# Substitutions in a minibinder against a bacterial rhodanese domain-containing protein

The target is a bacterial rhodanese domain-containing protein.

Target sequence: MHTIISRDQLKTLLNRSEELVLVNSLSTEEFEHEHIPGSINIPADEIERLASSLLKEDDLIVVYSSSPRCMISAVAADKLTTIGYENVLRFSGGITEWEAAGFPVEQGYSARGKAA

Starting minibinder: MSPSDEEQLRALLDRVAGFSEEYRRIAQLLDDIAAKGPPEGSREYRLFMRIVFIFTVLVEVLERDPGADEYEEQNLAHLLSELEALAREIEAA

Computed backbone of the complex, before any changes:
């Protein structure tokens, strides 16, 4: 079980938190095409393998995917809570709602993944 | 509780005072946990203050746009469950 947040709630969290980790749960190909600025990529099917190397147990984590009807982020959030992450939120609107609001997106690899 | 953390909690409790019964039940549970005083630096304290922060943001947006949170009922149920579990952990410690 996890909290589901709106686009406006995400914007408010980003403006107020210095330690929020924004996770794109789509494939690496989809992430490289476009993602919300500052996000890292952990594909939903790789969470059990990759989460401990990219996330700390007490991080505030927001997971998103492509659109309101895309359940990939729900699967990702459930996996994160199952393996022990206690502060997992889901942005259900995804990149589609983010872009519809006119907010910027980025392309390319995650800087966090490169710094390993 | 640090003065900063006390301010966060008080602001949240003031915010929800005019809200529905579910919000007031959450506020009461937050007060109960604060009164038990989980130690600063503990996992229970960090989780408690993270919940306060998250709920404050959710409520603040709802105040500006009452229709903004289509998952409101689900989120309240989850929050109540999480707080009840935390309260039991603190009491067992």
């Amino acid at each position: 079980m996890h909290t589901i947040i709106s686009r406006d709630q995400l914007k408010t969290l980003l403006n107020r938190s210095e330690e929020l980790v924004l996770v794109n749960s789509l494939s690496t190909e989809e992430f490289e095409h476009e993602h919300i600025p500052g996000s890292i990529n952990i594909p939903a099917d790789e969470i059990e393998r990759l989460a401990s190397s990219l996330l700390k147990e007490d991080d505030l984590i927001v997971v998103y995917s492509s659109s309101p009807r895309c359940m990939i982020s729900a699967v990702a959030a459930d996996k994160l809570t199952t393996i022990g992450y206690e502060n997992v939120l889901r942005f259900s609107g995804g990149i589609t709602e983010w872009e519809a609001a006119g907010f910027p997106v980025e392309q390319g690899y995650s800087a966090r993944g490169k710094a390993a | 509780m640090s003065p900063s953390d006390e301010e966060q909690l008080r602001a949240l409790l003031d915010r929800v005072a005019g809200f529905s019964e579910e919000y007031r039940r959450i506020a009461q549970l937050l007060d109960d946990i604060a009164a038990k005083g989980p130690p600063e630096g503990s996992r229970e304290y960090r989780l408690f203050m993270r919940i306060v922060f998250i709920f404050t943001v959710l409520v603040e947006v709802l105040e500006r746009d009452p229709g903004a949170d289509e998952y409101e009922e689900q989120n309240l149920a989850h929050l109540l469950s999480e707080l009840e579990a935390l309260a039991r952990e603190i009491e067992a410690a």

All structures and binding outcomes described here are computed rather than measured.

## Trial 1: V61->L

With V61->L, predicted affinity worsens relative to the starting design, which remains the template, the best design so far. Binder V61, on helix 3, rests against target D8 and Q9. The variant cannot be placed reliably, so crowding by the longer leucine is only a possibility.

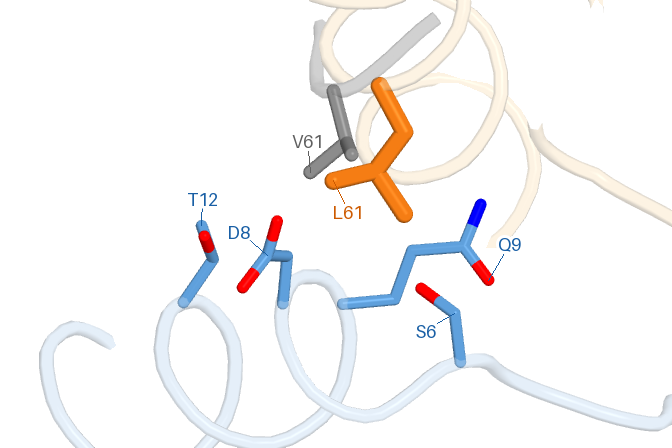
V61->L laid onto the earlier pose, with the old side chain gray, the new one orange, and target S6, D8, Q9 and T12 blue. These views use one predicted model apiece and draw its polar contacts as dashes; the discussion ignores those that don't recur across predictions.

## Trial 2: D69->E/H78->F

The D69->E/H78->F pair compromises predicted affinity. In the template, loop residue D69 grazes target I4 and Q9, while H78, on helix 4, lies against target M1, H2 and T3. The variant's binding mode is uncertain, and neither substitution can be blamed alone.

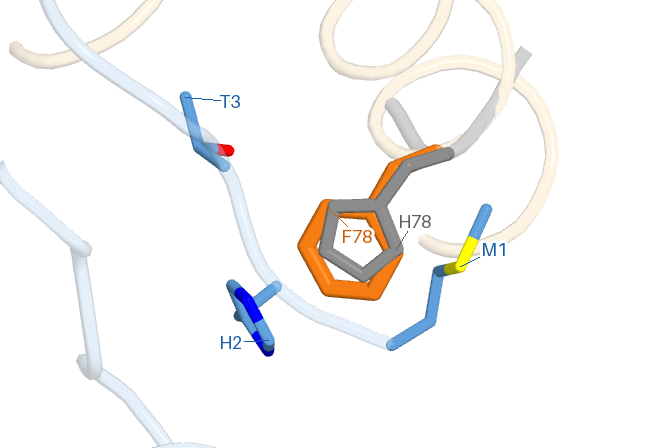
H78->F laid onto the earlier pose, beside target M1, H2 and T3.

## Trial 3: D69->T/Y71->Q

In silico, the affinity of D69->T/Y71->Q declines relative to the template. Binder Y71 contacts target I4 and S92, and glutamine may cover the nonpolar I4 less well than a ring does. No dependable pose is available to check this.

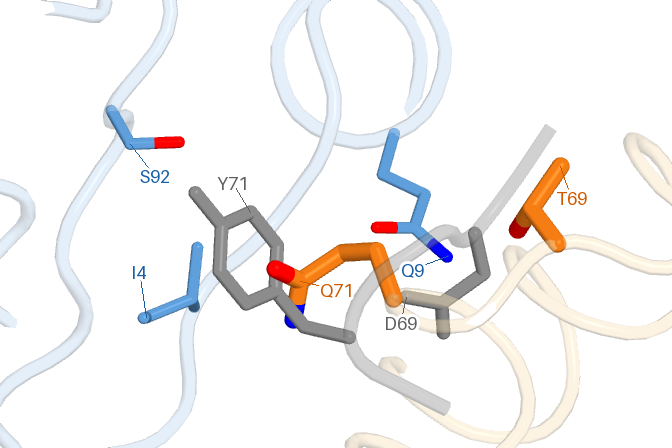
Y71->Q and D69->T near target I4, Q9 and S92.

## Trial 4: R46->K/H78->T

For R46->K/H78->T, the computed binding call is a large improvement, and both substitutions enter the template. Binder K46 gives up arginine's salt bridge to target D58, while T78 keeps target M1 and H2 but releases T3. Binder L47 now meets target E86, which the like-charged binder E89 also approaches. The smaller side chains may let the helices settle differently, though the contacts do not explain so large a gain.

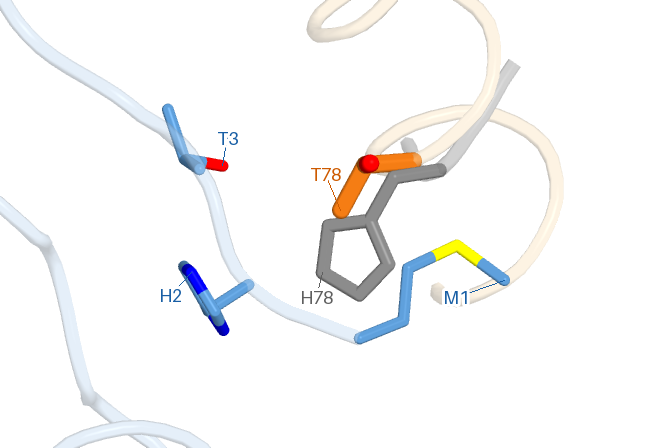
H78->T beside target M1, H2 and T3.

## Trial 5: D69->Y/T78->N

Against the template, D69->Y/T78->N is predicted to lose heavily on binding. It replaces both the aspartate that now hydrogen-bonds to target Q9 and the threonine lying against target M1 and H2. Either loss could matter, but the variant has no reliable placement.

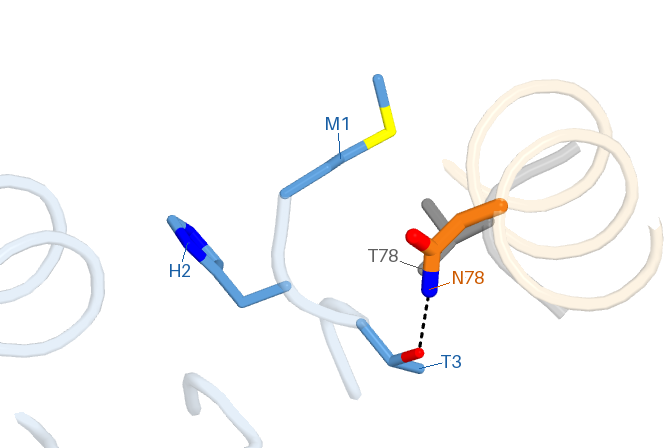
T78->N beside target M1, H2 and T3.

## Trial 6: T56->E/R64->T

The affinity prediction for T56->E/R64->T is a decline from the template. Binder E56 gains packing and a salt bridge with target R16, while position 64 loses its faint contact with target T12. Binder R50 also loses a salt bridge to target E19, and binder F53 leaves target S17. The new ion pair apparently cannot offset these losses.

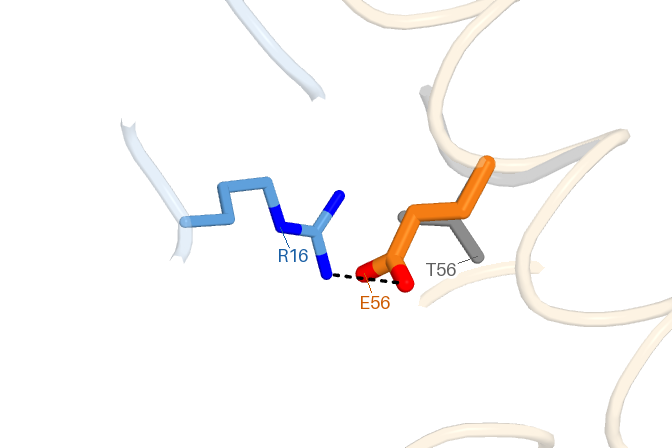
T56->E beside target R16.

## Trial 7: V61->L/Q74->N

With V61->L/Q74->N, modelled affinity worsens sharply. Binder N74 gains a hydrogen bond to the backbone of target H2, but L61 keeps only Q9 of valine's target partners. Binder L58 and D69 both lose hold of target Q9. Together with the first trial, this suggests that leucine at 61 disturbs the surrounding fit.

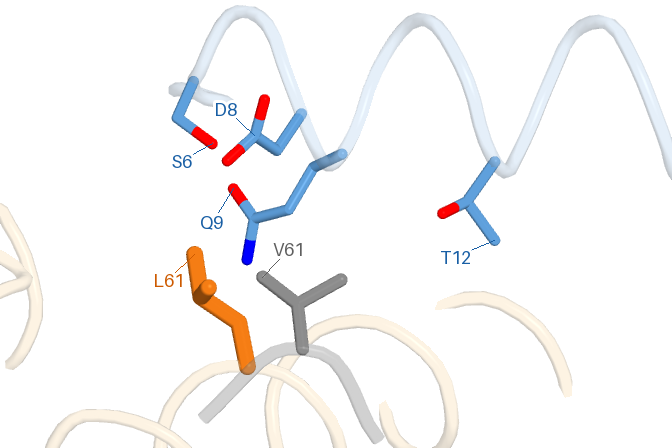
V61->L among target S6, D8, Q9 and T12.

## Trial 8: F53->L

The F53->L substitution boosts predicted affinity and is carried forward. Leucine retains target L13 and R16 while releasing S17 and L60, and the salt bridge from binder R50 to target E19 disappears. A compact aliphatic group may suit this patch better than a ring, although lost contacts alone cannot explain the gain.

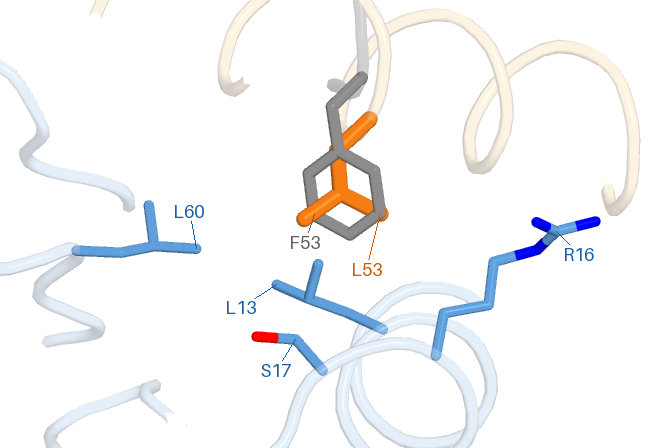
F53->L among target L13, R16, S17 and L60.

## Trial 9: I54->Y/E60->D

In silico, the affinity of I54->Y/E60->D falls far below the template's. Binder position 54 trades target L89 for T3 and I5, and binder T78 slips off target H2. Binder D60 preserves the salt bridge to target R16, so the bulky, more polar tyrosine at a hydrophobic site is the likelier cause, though it is not tested alone.

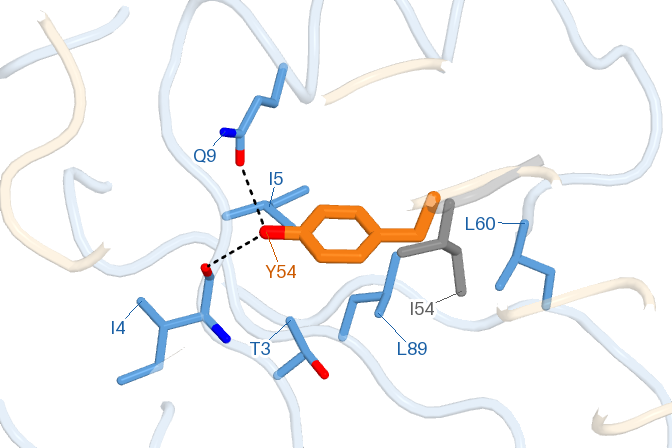
I54->Y among target T3, I4, I5, Q9, L60 and L89.

## Trial 10: R43->K/N75->P

For R43->K/N75->P, the computed call is weaker binding. Binder K43 still pairs with target E86. Binder N75, however, packs against target T3 and I4 and hydrogen-bonds to the I4 backbone, whereas proline only brushes them. Proline lacks that side-chain amide and can distort a helix, which may explain why binder D69, Y71 and T78 also lose contacts, even as others form nearby.

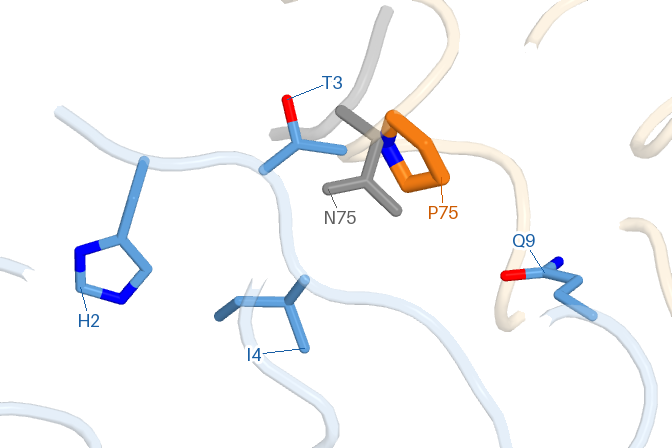
N75->P beside target H2, T3, I4 and Q9.

## Trial 11: L58->F/E70->P

Against the template, L58->F/E70->P is expected to tie on binding and is not kept. Binder F58 retains target Q9 and reaches T3, but binder T78 loses target H2, perhaps an even exchange. Neither residue at binder position 70 engages the target steadily.

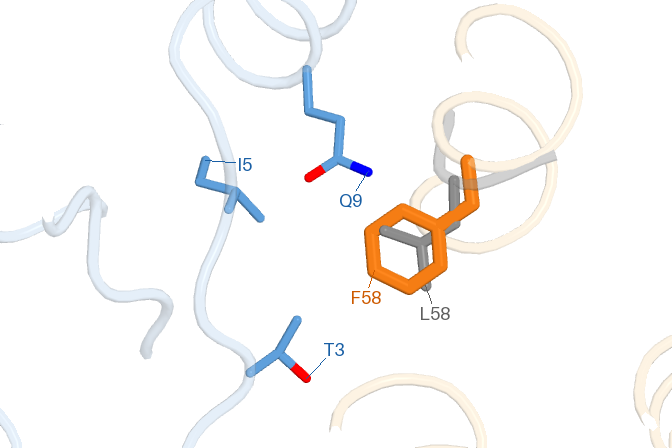
L58->F near target T3, I5 and Q9.

## Trial 12: R50->N/Q74->R

The affinity prediction for R50->N/Q74->R is an improvement, and the pair joins the template. Binder N50 keeps the hydrogen bond to the backbone of target D58 and adds one to N87, though it leaves target L60. Binder R74 turns a glancing contact into packing against target I4 and a hydrogen bond to the H2 backbone. Binder L47 gains target D58, and binder K46 pairs with target D59 while nearing the like-charged K56. Either substitution, or both, could supply the benefit.

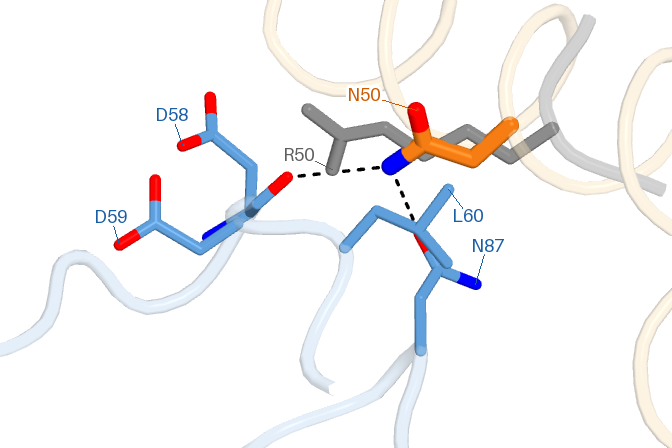
R50->N among target D58, D59, L60 and N87.

## Trial 13: R74->H

With R74->H, predicted affinity is maintained, and the template keeps arginine. Histidine makes the same contacts with target H2 and I4, suggesting that these matter more than a full positive charge.

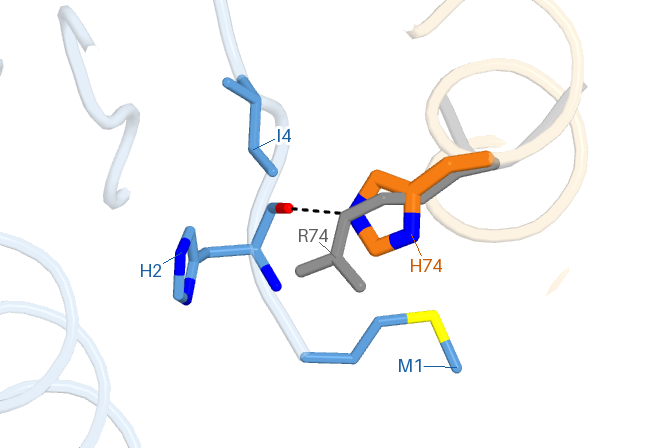
R74->H beside target M1, H2 and I4.

## Trial 14: E82->M

The E82->M substitution leaves modelled affinity about the same and is not adopted. Glutamate skims target M1, E86 and N87, whereas methionine settles against N87, and binder N50 gains target L60. This extra packing seems to add little.

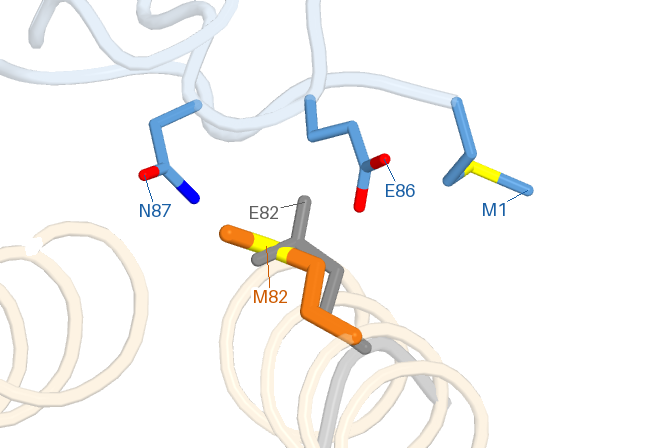
E82->M near target M1, E86 and N87.

## Trial 15: E21->P/T78->V

In silico, the affinity of E21->P/T78->V is on par with the template, which stands. Binder position 21 has no stable target contact before or after. Valine resembles threonine in shape and likewise touches target M1 and H2, so the hydroxyl appears dispensable.

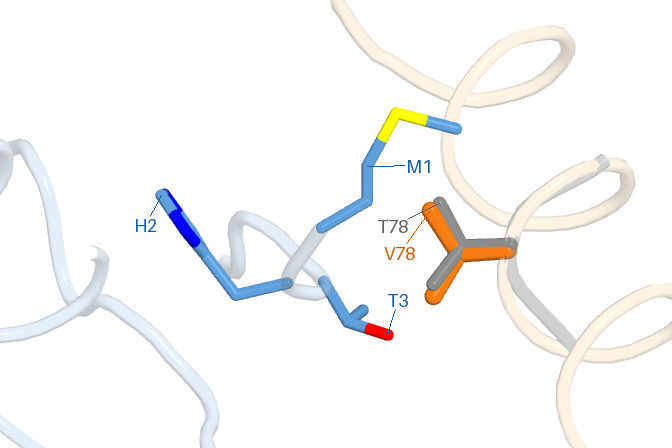
T78->V beside target M1, H2 and T3.

## Trial 16: L47->I/T78->V

For L47->I/T78->V, the computed binding call is essentially unchanged, and neither is retained. Binder I47 still meets target D58 and E86, and V78 still meets target M1 and H2, as might be expected of replacements so similar in size.

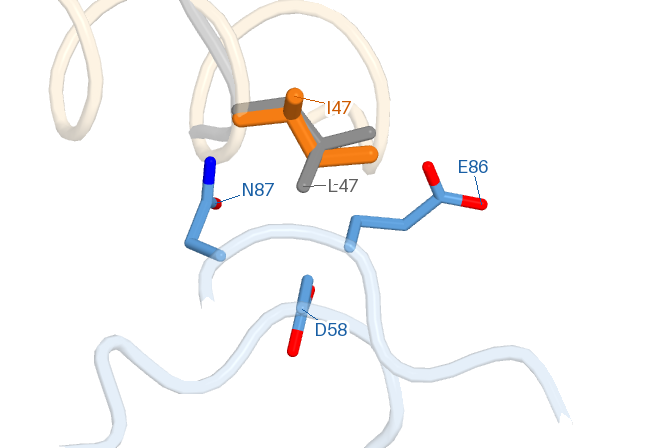
L47->I near target D58, E86 and N87.

## Trial 17: D69->F/R74->I

Against the template, D69->F/R74->I is predicted to lose on binding. Binder F69 exchanges the hydrogen bond to target Q9 for packing along I4, I5 and S6. Binder I74, whose side chain cannot hydrogen-bond, disengages from target H2 and I4. The added nonpolar contact seems a poor replacement for these polar links.

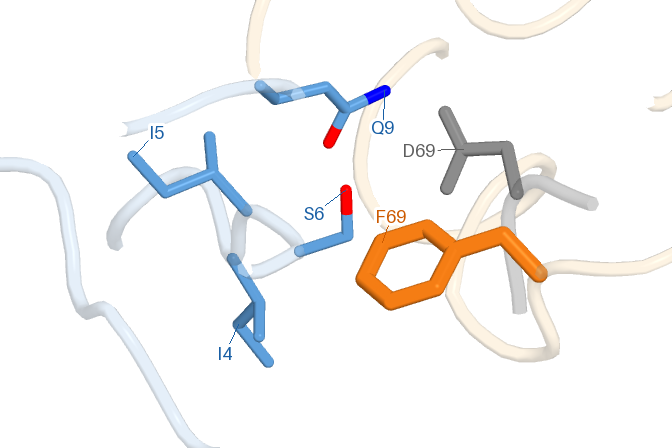
D69->F beside target I4, I5, S6 and Q9.

## The final design: R46->K/R50->N/F53->L/Q74->R/H78->T

The best design is the template established in trial 12. It is predicted to bind far better than the start, with a confidently modelled interface.

Final sequence: MSPSDEEQLRALLDRVAGFSEEYRRIAQLLDDIAAKGPPEGSREYKLFMNIVLIFTVLVEVLERDPGADEYEERNLATLLSELEALAREIEAA

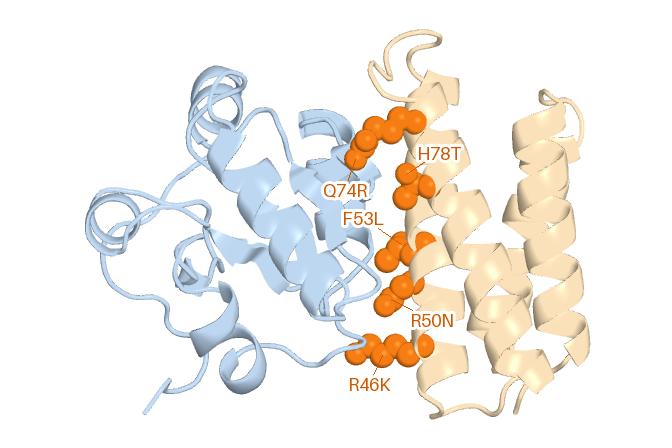
The final complex, with the target pale blue, the binder pale orange, and side chains that differ from the start as orange spheres.

## What this target wants from a binder

The predictions favor compact nonpolar side chains along binder helix 3: L53 against target L13 and R16, I54 against target L60 and L89, and V57, L58 and V61 around target Q9. Polar partners flank this strip. Binder N50 hydrogen-bonds to target D58 and N87, binder R43 and K46 pair with the acidic target E86, D58 and D59, and binder E60 pairs with target R16.

Toward the target's N-terminus, they favor hydrogen-bonding side chains: binder D69 to target Q9, arginine or histidine at 74 to the target H2 backbone, and N75 to the target I4 backbone. Binder Y71 covers target I4, and a small branched residue at 78, threonine or valine, suits target M1 and H2.

The predictions disfavor leucine at binder position 61. On the weaker evidence of paired substitutions, they also disfavor tyrosine at 54, proline at 75, isoleucine at 74, phenylalanine or asparagine at 78, and replacing D69 or Y71. Additional contacts, whether packing or salt bridges, do not by themselves improve predicted binding.